# Substitutions in a minibinder against D-alanyl-D-alanine dipeptidase

Target, a bacterial D-alanyl-D-alanine dipeptidase: MHAVWAAALLATAAARTYGPEKLPEVADAADPLVDALSVVPKLIVDLRYATSNNFAGRPLYPKDTDCLLRRSVAERLARAARTLAKEHLRLVAWDCLRSPEAQLALWKAHPQPGAVAEPGRGSLHERGVAVDVGLADEKGEPVELPTPFDTFGAAAAADAPLPEGPAKRHRDLLVAAMRSAGFRPNPKEWWHYSRLYGWRWPVATSQTPRASSATK

Starting minibinder, 91 residues: MKRYEELDEDELDEFLDLIFDFLFKQGVEYEEANKQLFKILNSPDAVVRKEGDVTVIPFQYENKSYLAVREDGKMRIYRSNGNDEYVEVEV

Backbone model:
């Protein structure tokens, strides 16, 4: 018998049920921001917006900005890291938490419409539930990837057709490890991953990236 | 009855992925799809139902009724055509 009949019967019964309780939003204290390195010690942190190596050509963050993520998100990133370690690969974090100020700066600097989410809506990066990642080998040396970070266009798609070779293998391994850990890629950006349903988390207000008092 | 408390994290992630792919196929942009997932799953209609190896989450989108279905590890979406008939939606 086709599953559609069973599904239709279940849906009909469910449609008559009194409405369920809402899924609660996650309070900041229930899932605090953490330094991703404290959870994923072999993560390579190379925040591209803390350097001039980004599409704006200048630092948009303080140079000592930490990679902050919601604790539950950092724990899932650790799952992906363990999977990739079996392939002798390490995660490189290119971006993590964004402050609203940094989001505005990125939006003003973006090279084309749609490259950066509009400020004031509370992007997934501002909620601490998105991360931009690449890969390195076990020694922390670069590996072949489909495009440089923040390369816009069809070649950046998470499922872009690629010739057989190291770049395709590395992209496919990264996507598979991140999906298995409960992340989903932005379909247009092979490096960008978030927790789906990320609007459940509020915009982070207490641990935004900024200049460190430890500047020496 | 509480939504999603009857799903483990992996099963919840499978349904989130299914509905996200549906929204993306409808032309919904990535950031907006994550926002609409929140709205869809918090609607009164999104009640998890389980019978045997079948799990169903009914949902509404743009005034149409859908079923997100997990059976034997396979994920499908059906749309109501009225008259208690459902048609599988490509995702």

The site centred on target residues Arg184 to Arg200, together with Leu124. The binder's first helix lay against target Leu196 and Tyr197 and paired its acidic side chains with target arginines. Its second helix reached target Leu124, Pro187 and Trp199, while its strands met the target's nonpolar N-terminal segment. All structures and effects on binding described here were computed, not measured.

## 1. Positions 30 and 58

Upon changing tyrosine 30 to aspartate and proline 58 to glutamate, the complex was predicted to form far less readily than with the starting design. Binder Tyr30, in the second helix, had nestled among target Leu124, Pro185, Asn186, Pro187 and His192, hydrogen bonding to Ser194 and the Arg184 backbone. Binder Pro58, on a strand, had no lasting contact. The variant could not be placed reliably. I suspect the lost ring, though the substitutions were not separated.

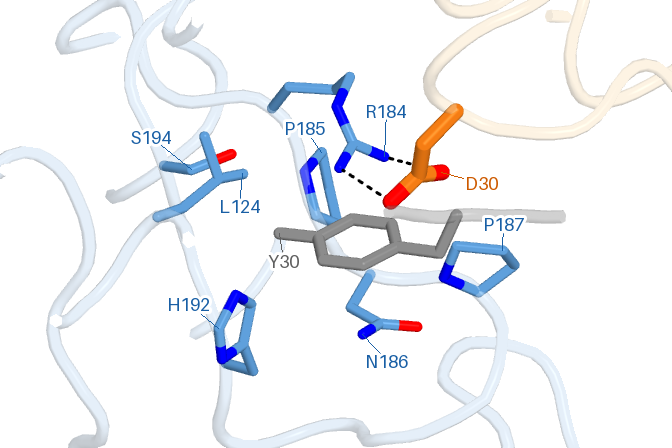
Tyrosine 30 to aspartate, with the old side chain gray, the new one orange, and target residues including Leu124, Pro187 and His192 blue. These views use one predicted model apiece and draw its polar contacts as dashes; the description keeps to bonds found in a majority of the models.

## 2. Positions 34 and 58

Per the model, changing asparagine 34 to isoleucine and proline 58 to leucine probably impaired recognition severely. Binder Asn34, in the second helix, had touched target Leu124 and Leu196 and hydrogen bonded to the Tyr197 backbone. An isoleucine side chain cannot make that bond, but no trustworthy complex emerged, and either substitution could have been responsible.

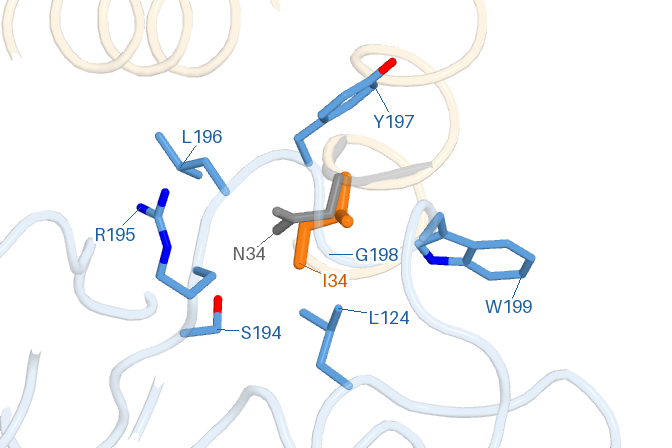
Asparagine 34 to isoleucine, overlaid on the earlier pose beside target Leu124, Leu196 and Tyr197.

## 3. Position 34

As I read the prediction, asparagine 34 to phenylalanine was a large loss for binding. No convincing arrangement replaced the amide's contacts. In this sequence background, the surrounding interface may have been unable to accommodate a ring or spare the hydrogen bond.

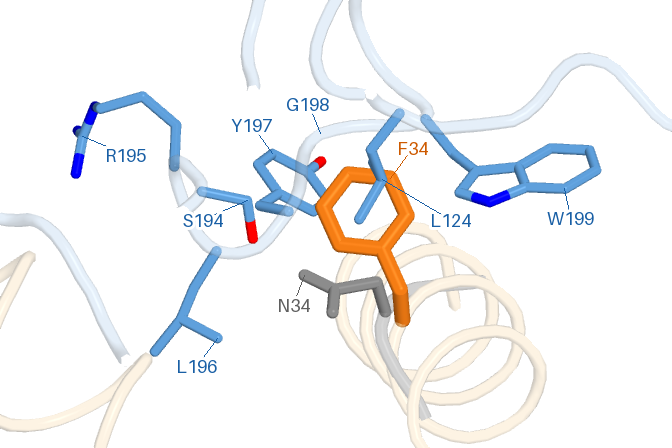
Asparagine 34 to phenylalanine, overlaid on the earlier pose beside target Leu124, Ser194 and Tyr197.

## 4. Positions 16 and 86

This design tried leucine 16 to phenylalanine and tyrosine 86 to leucine; modelled binding held about steady. In the first helix, Phe16 kept leucine's contacts with target Leu196 and Tyr197 and added Leu23. On the last strand, Leu86 only grazed the target's N-terminal helix, where tyrosine had rested on Ala8. Binder Asn34, Phe38 and Leu41 let go of target Tyr197, so gains and losses may have cancelled.

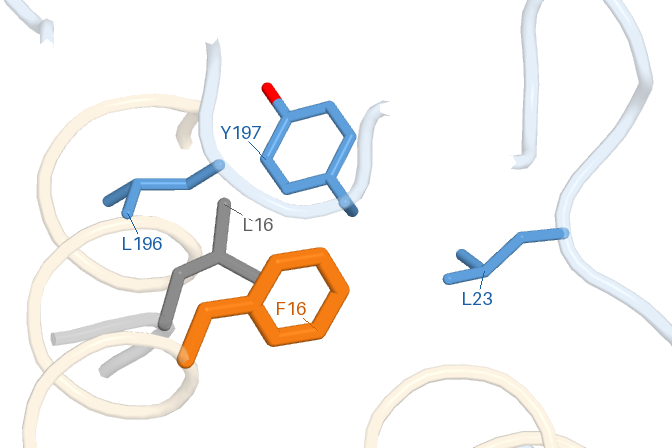
Leucine 16 to phenylalanine, with target Leu23, Leu196 and Tyr197.

## 5. Positions 9 and 78

With glutamate 9 changed to alanine and tyrosine 78 to arginine, the complex was expected to form less readily. Binder Glu9, in the first helix, had formed a salt bridge with target Arg76, and binder Tyr78, on a strand, had leaned on target Val4. Disturbing either could have mattered, but the variant's placement was uncertain. The starting design remained the current lead.

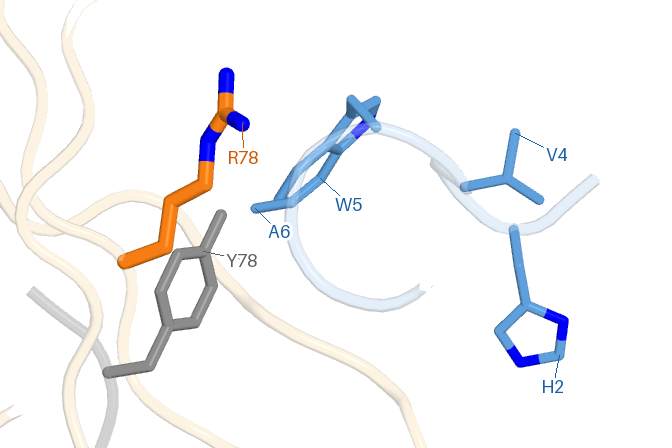
Tyrosine 78 to arginine, with target His2, Val4, Trp5 and Ala6.

## 6. Positions 20 and 38

According to the model, phenylalanine 20 to leucine with phenylalanine 38 to tyrosine probably enhanced recognition. In the first helix, Leu20 met target Arg184, whereas phenylalanine had touched Pro187 and Leu196. In the second, Tyr38 retained the contacts with target Tyr197, Trp199 and Arg200.

Neighbours adjusted too. Binder Glu6 and Tyr30 gained hydrogen bonds to target Tyr18 and the Ser194 backbone, respectively, while binder Asn34 lost its own. Binder Lys35 no longer sat near the like charge of target Arg121. This suggested a broader resettling that I could not assign to either substitution. The design became the current lead.

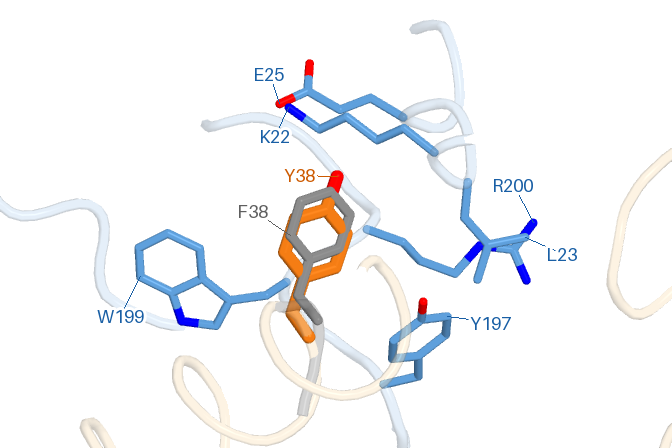
Phenylalanine 38 to tyrosine, with target Leu23, Tyr197, Trp199 and Arg200.

## 7. Position 76

To my eye, changing the binder's arginine 76 to aspartate was a non-event for predicted binding. Neither side chain engaged the target steadily from this strand, which probably explains why charge reversal was tolerated. Binder Val48 picked up target Tyr18, but the substitution was not kept.

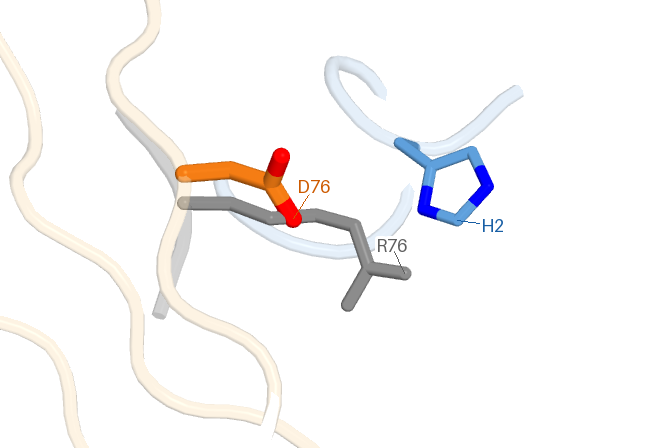
Binder arginine 76 to aspartate, with target His2.

## 8. Position 4

Next came tyrosine 4 to leucine; binding rose, per the model. Binder Tyr4, in the opening loop, had touched target Leu23, whereas leucine made no persistent contact. Binder Val48 gained target Tyr18, and binder Glu29 lost its salt bridge to target Lys188. Since the Val48 contact had also appeared in design 7 without benefit, the contacts did not explain the gain. This became the current lead.

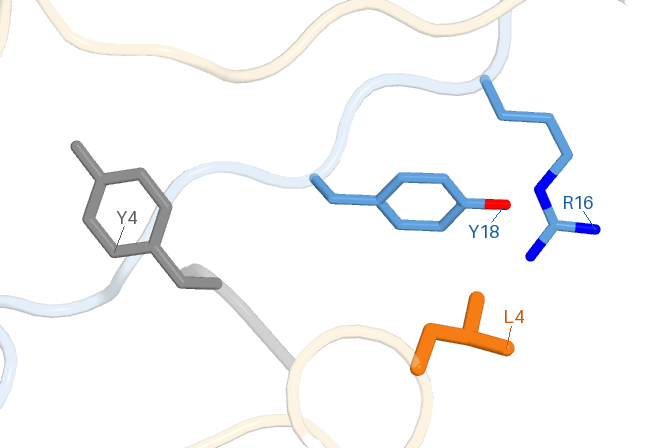
Tyrosine 4 to leucine, with the old binder overlaid on the new pose near target Arg16 and Tyr18.

## 9. Positions 5 and 84

Upon changing glutamate 5 to aspartate and aspartate 84 to glycine, the modelled complex formed about as readily. Both loop residues gave up marginal contacts, the former with target Tyr18 and Leu23, the latter with target Ala7. Binder Asn42 also lost its hydrogen bond to the target's Leu23 backbone. Neither substitution was carried forward.

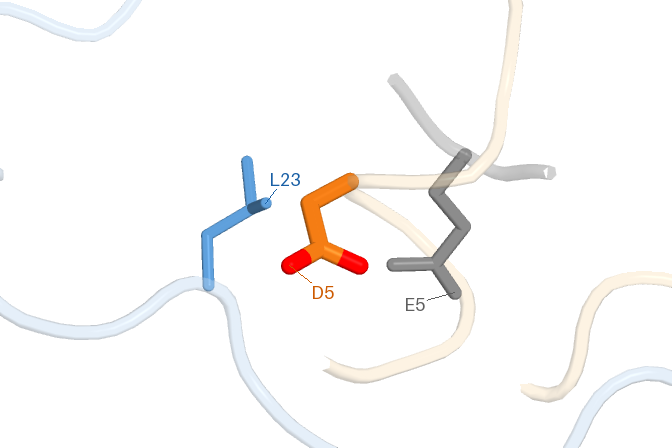
Glutamate 5 to aspartate, with the old binder overlaid on the new pose near target Leu23.

## 10. Position 49

Per the model, arginine 49 to aspartate probably weakened recognition greatly. From the first strand, binder Arg49 had lain against target Leu10 and hydrogen bonded to its backbone. Aspartate is much shorter and cannot donate that bond, a plausible reason why no well-defined complex was found.

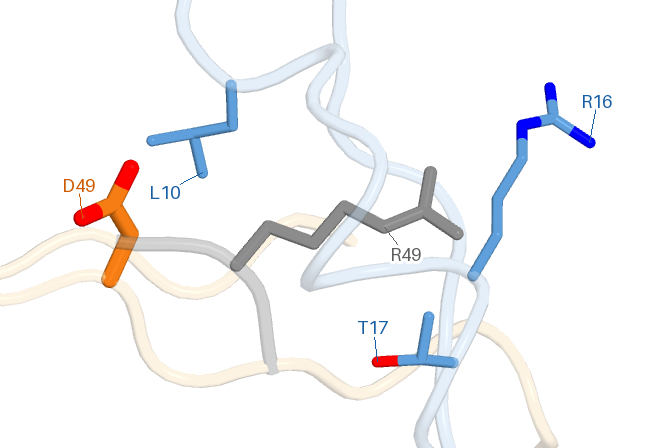
Arginine 49 to aspartate, with target Leu10, Arg16 and Thr17.

## 11. Positions 9 and 17

The way I saw it, glutamate 9 to leucine with aspartate 17 to serine was a heavy loss for predicted binding. Binder Glu9 had paired with target Arg76, and binder Asp17 with target Arg179 and Arg184. The variant had no dependable placement. As in design 5, removing negative charge from the first helix looked costly, although neither acid was tested alone.

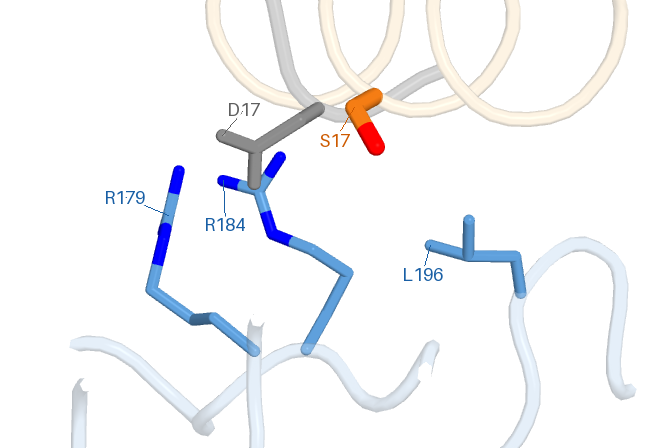
Aspartate 17 to serine, with target Arg179, Arg184 and Leu196.

## 12. Position 41

This design tried leucine 41 to proline; computed binding dropped. Proline still touched target Tyr197, as leucine had, while binder Tyr86 lost target Ala3. Lacking a backbone amide hydrogen, proline may have strained the second helix. Design 8 remained the current lead.

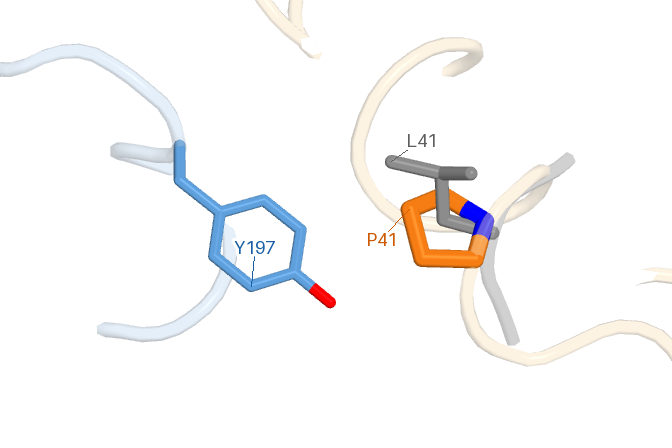
Leucine 41 to proline, with target Tyr197.

## 13. Position 34

Upon changing asparagine 34 to phenylalanine in the current lead, the complex was predicted to form more readily. Binder Asn34 had by now touched only target Leu124; the ring kept that contact and added Ser194. Binder Tyr30 shifted its packing from target Leu124 to Ser194.

The same substitution had fared badly in design 3, before the binder carried Leu4, Leu20 and Tyr38. With the asparagine's hydrogen bond already gone and a smaller residue at position 20, there was perhaps less to lose and more room. This became the current lead.

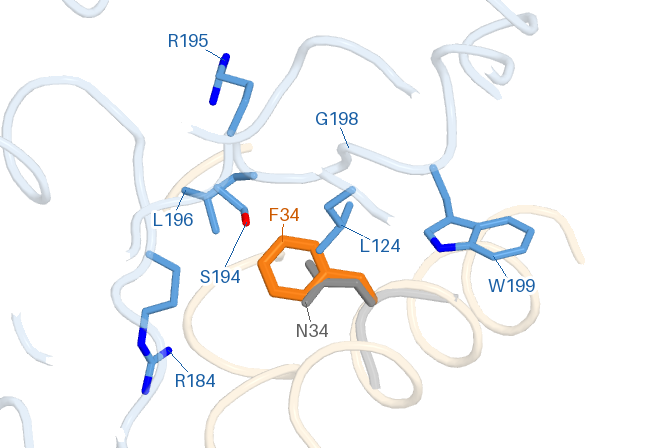
Asparagine 34 to phenylalanine, with target Leu124, Ser194 and Leu196.

## 14. Positions 32 and 49

In the model, glutamate 32 to aspartate with arginine 49 to aspartate probably impaired recognition severely. Binder Glu32, in the second helix, had no stable target partner, whereas binder Arg49 had still held target Leu10. The variant could not be positioned with confidence. Given design 10, losing the arginine was likely sufficient.

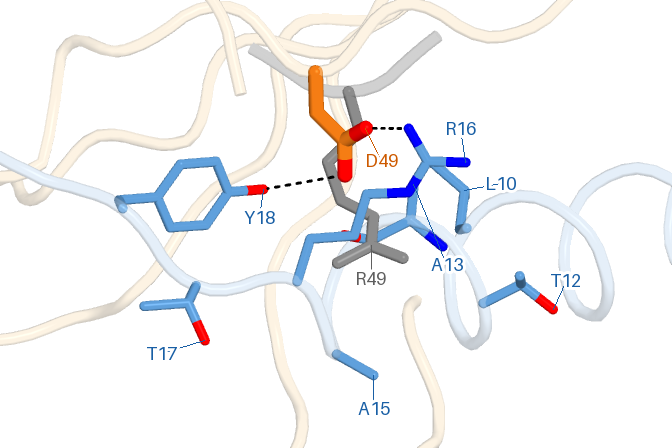
Arginine 49 to aspartate, with target Leu10, Ala13 and Arg16.

## 15. Positions 46 and 49

As I read the model, alanine 46 to leucine with arginine 49 to aspartate was a large loss for binding. Loop position 46 made no sustained contact before or after. The binder adopted a different pose, with Asp49 away from target Leu10, forming salt bridges to target Arg76 and Arg195 and touching Leu196. Those pairings apparently did not make up for the original arrangement.

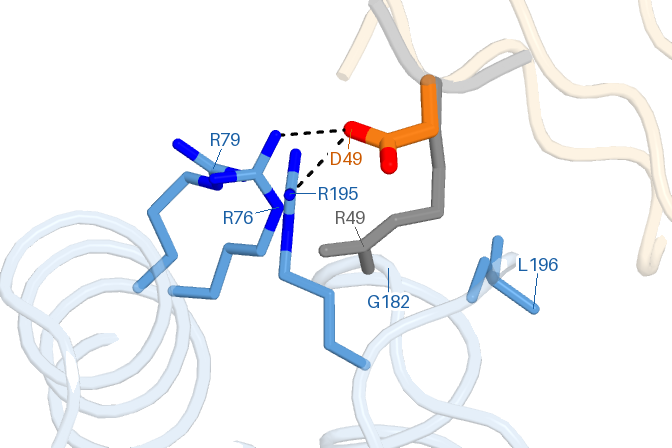
Arginine 49 to aspartate, with the old binder overlaid on the new pose near target Arg76, Arg195 and Leu196.

## 16. Position 16

Next came leucine 16 to lysine; binding fell sharply, per the model. Binder Leu16 had covered target Leu196 and Tyr197, and the variant yielded no reliable complex. Burying a charge against that hydrophobic patch was presumably expensive. Design 13 remained the current lead.

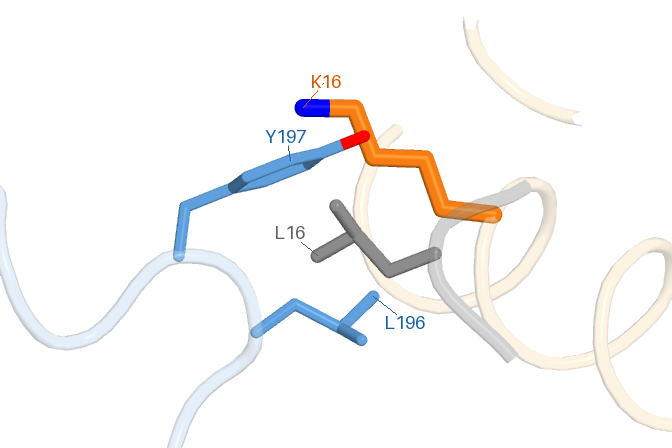
Leucine 16 to lysine, with target Leu196 and Tyr197.

## 17. Positions 2 and 16

With lysine 2 changed to valine and leucine 16 to alanine, the complex was predicted to form more readily. Loop position 2 had no regular target contact in either form, and Ala16 still touched target Leu196 and Tyr197. The backbones of binder Leu12 and Asp13 gained hydrogen bonds to target Tyr197, which Leu12 also packed against. In exchange, binder Asp13 lost salt bridges to target Arg76 and Arg195, as did binder Asp21 to target Arg184. Alanine may have let the target's tyrosine approach the helix, but its effect was not isolated. Both substitutions were kept.

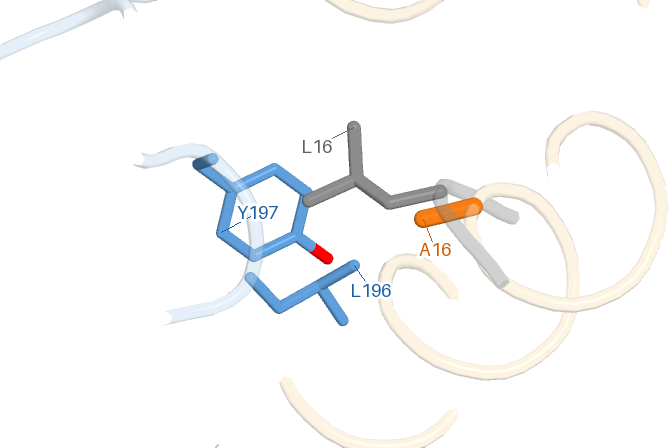
Leucine 16 to alanine, with target Leu196 and Tyr197.

## What this target wants

Design 17 was the best overall, with predicted binding far better than at the start. It carried Val2, Leu4, Ala16, Leu20, Phe34 and Tyr38.

Final sequence: MVRLEELDEDELDEFADLILDFLFKQGVEYEEAFKQLYKILNSPDAVVRKEGDVTVIPFQYENKSYLAVREDGKMRIYRSNGNDEYVEVEV

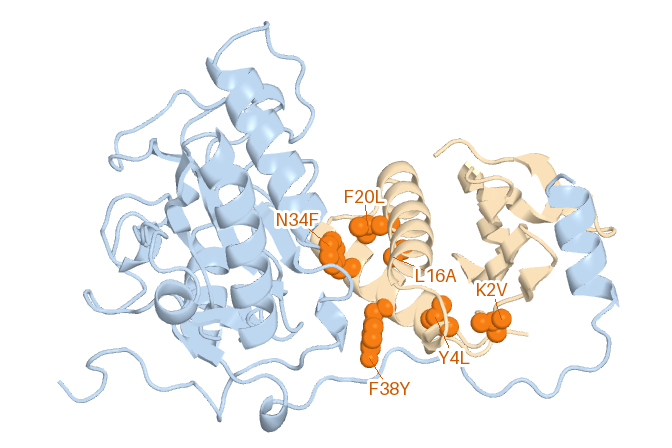
The final complex, with the target pale blue, the binder pale orange, and side chains that differ from the start as orange spheres.

The predictions favored an aromatic face on the binder's second helix: Tyr30 among target Pro185, Pro187 and His192, Phe34 against target Leu124 and Ser194, and Tyr38 against target Leu23, Trp199 and Arg200. Phe34 helped only once binder Leu4, Leu20 and Tyr38 were present.

On the first helix, they favored nonpolar residues at 16 and 20, with alanine sufficient against target Leu196 and Tyr197, and acids at 9 and 17 facing the target's arginines. On the strands, they favored keeping Arg49 beside target Leu10.

They argued against lysine at binder position 16, proline at 41 and aspartate at 49. On the weaker evidence of paired substitutions, they also discouraged removing the binder's Tyr30 ring or its acids at 9 and 17.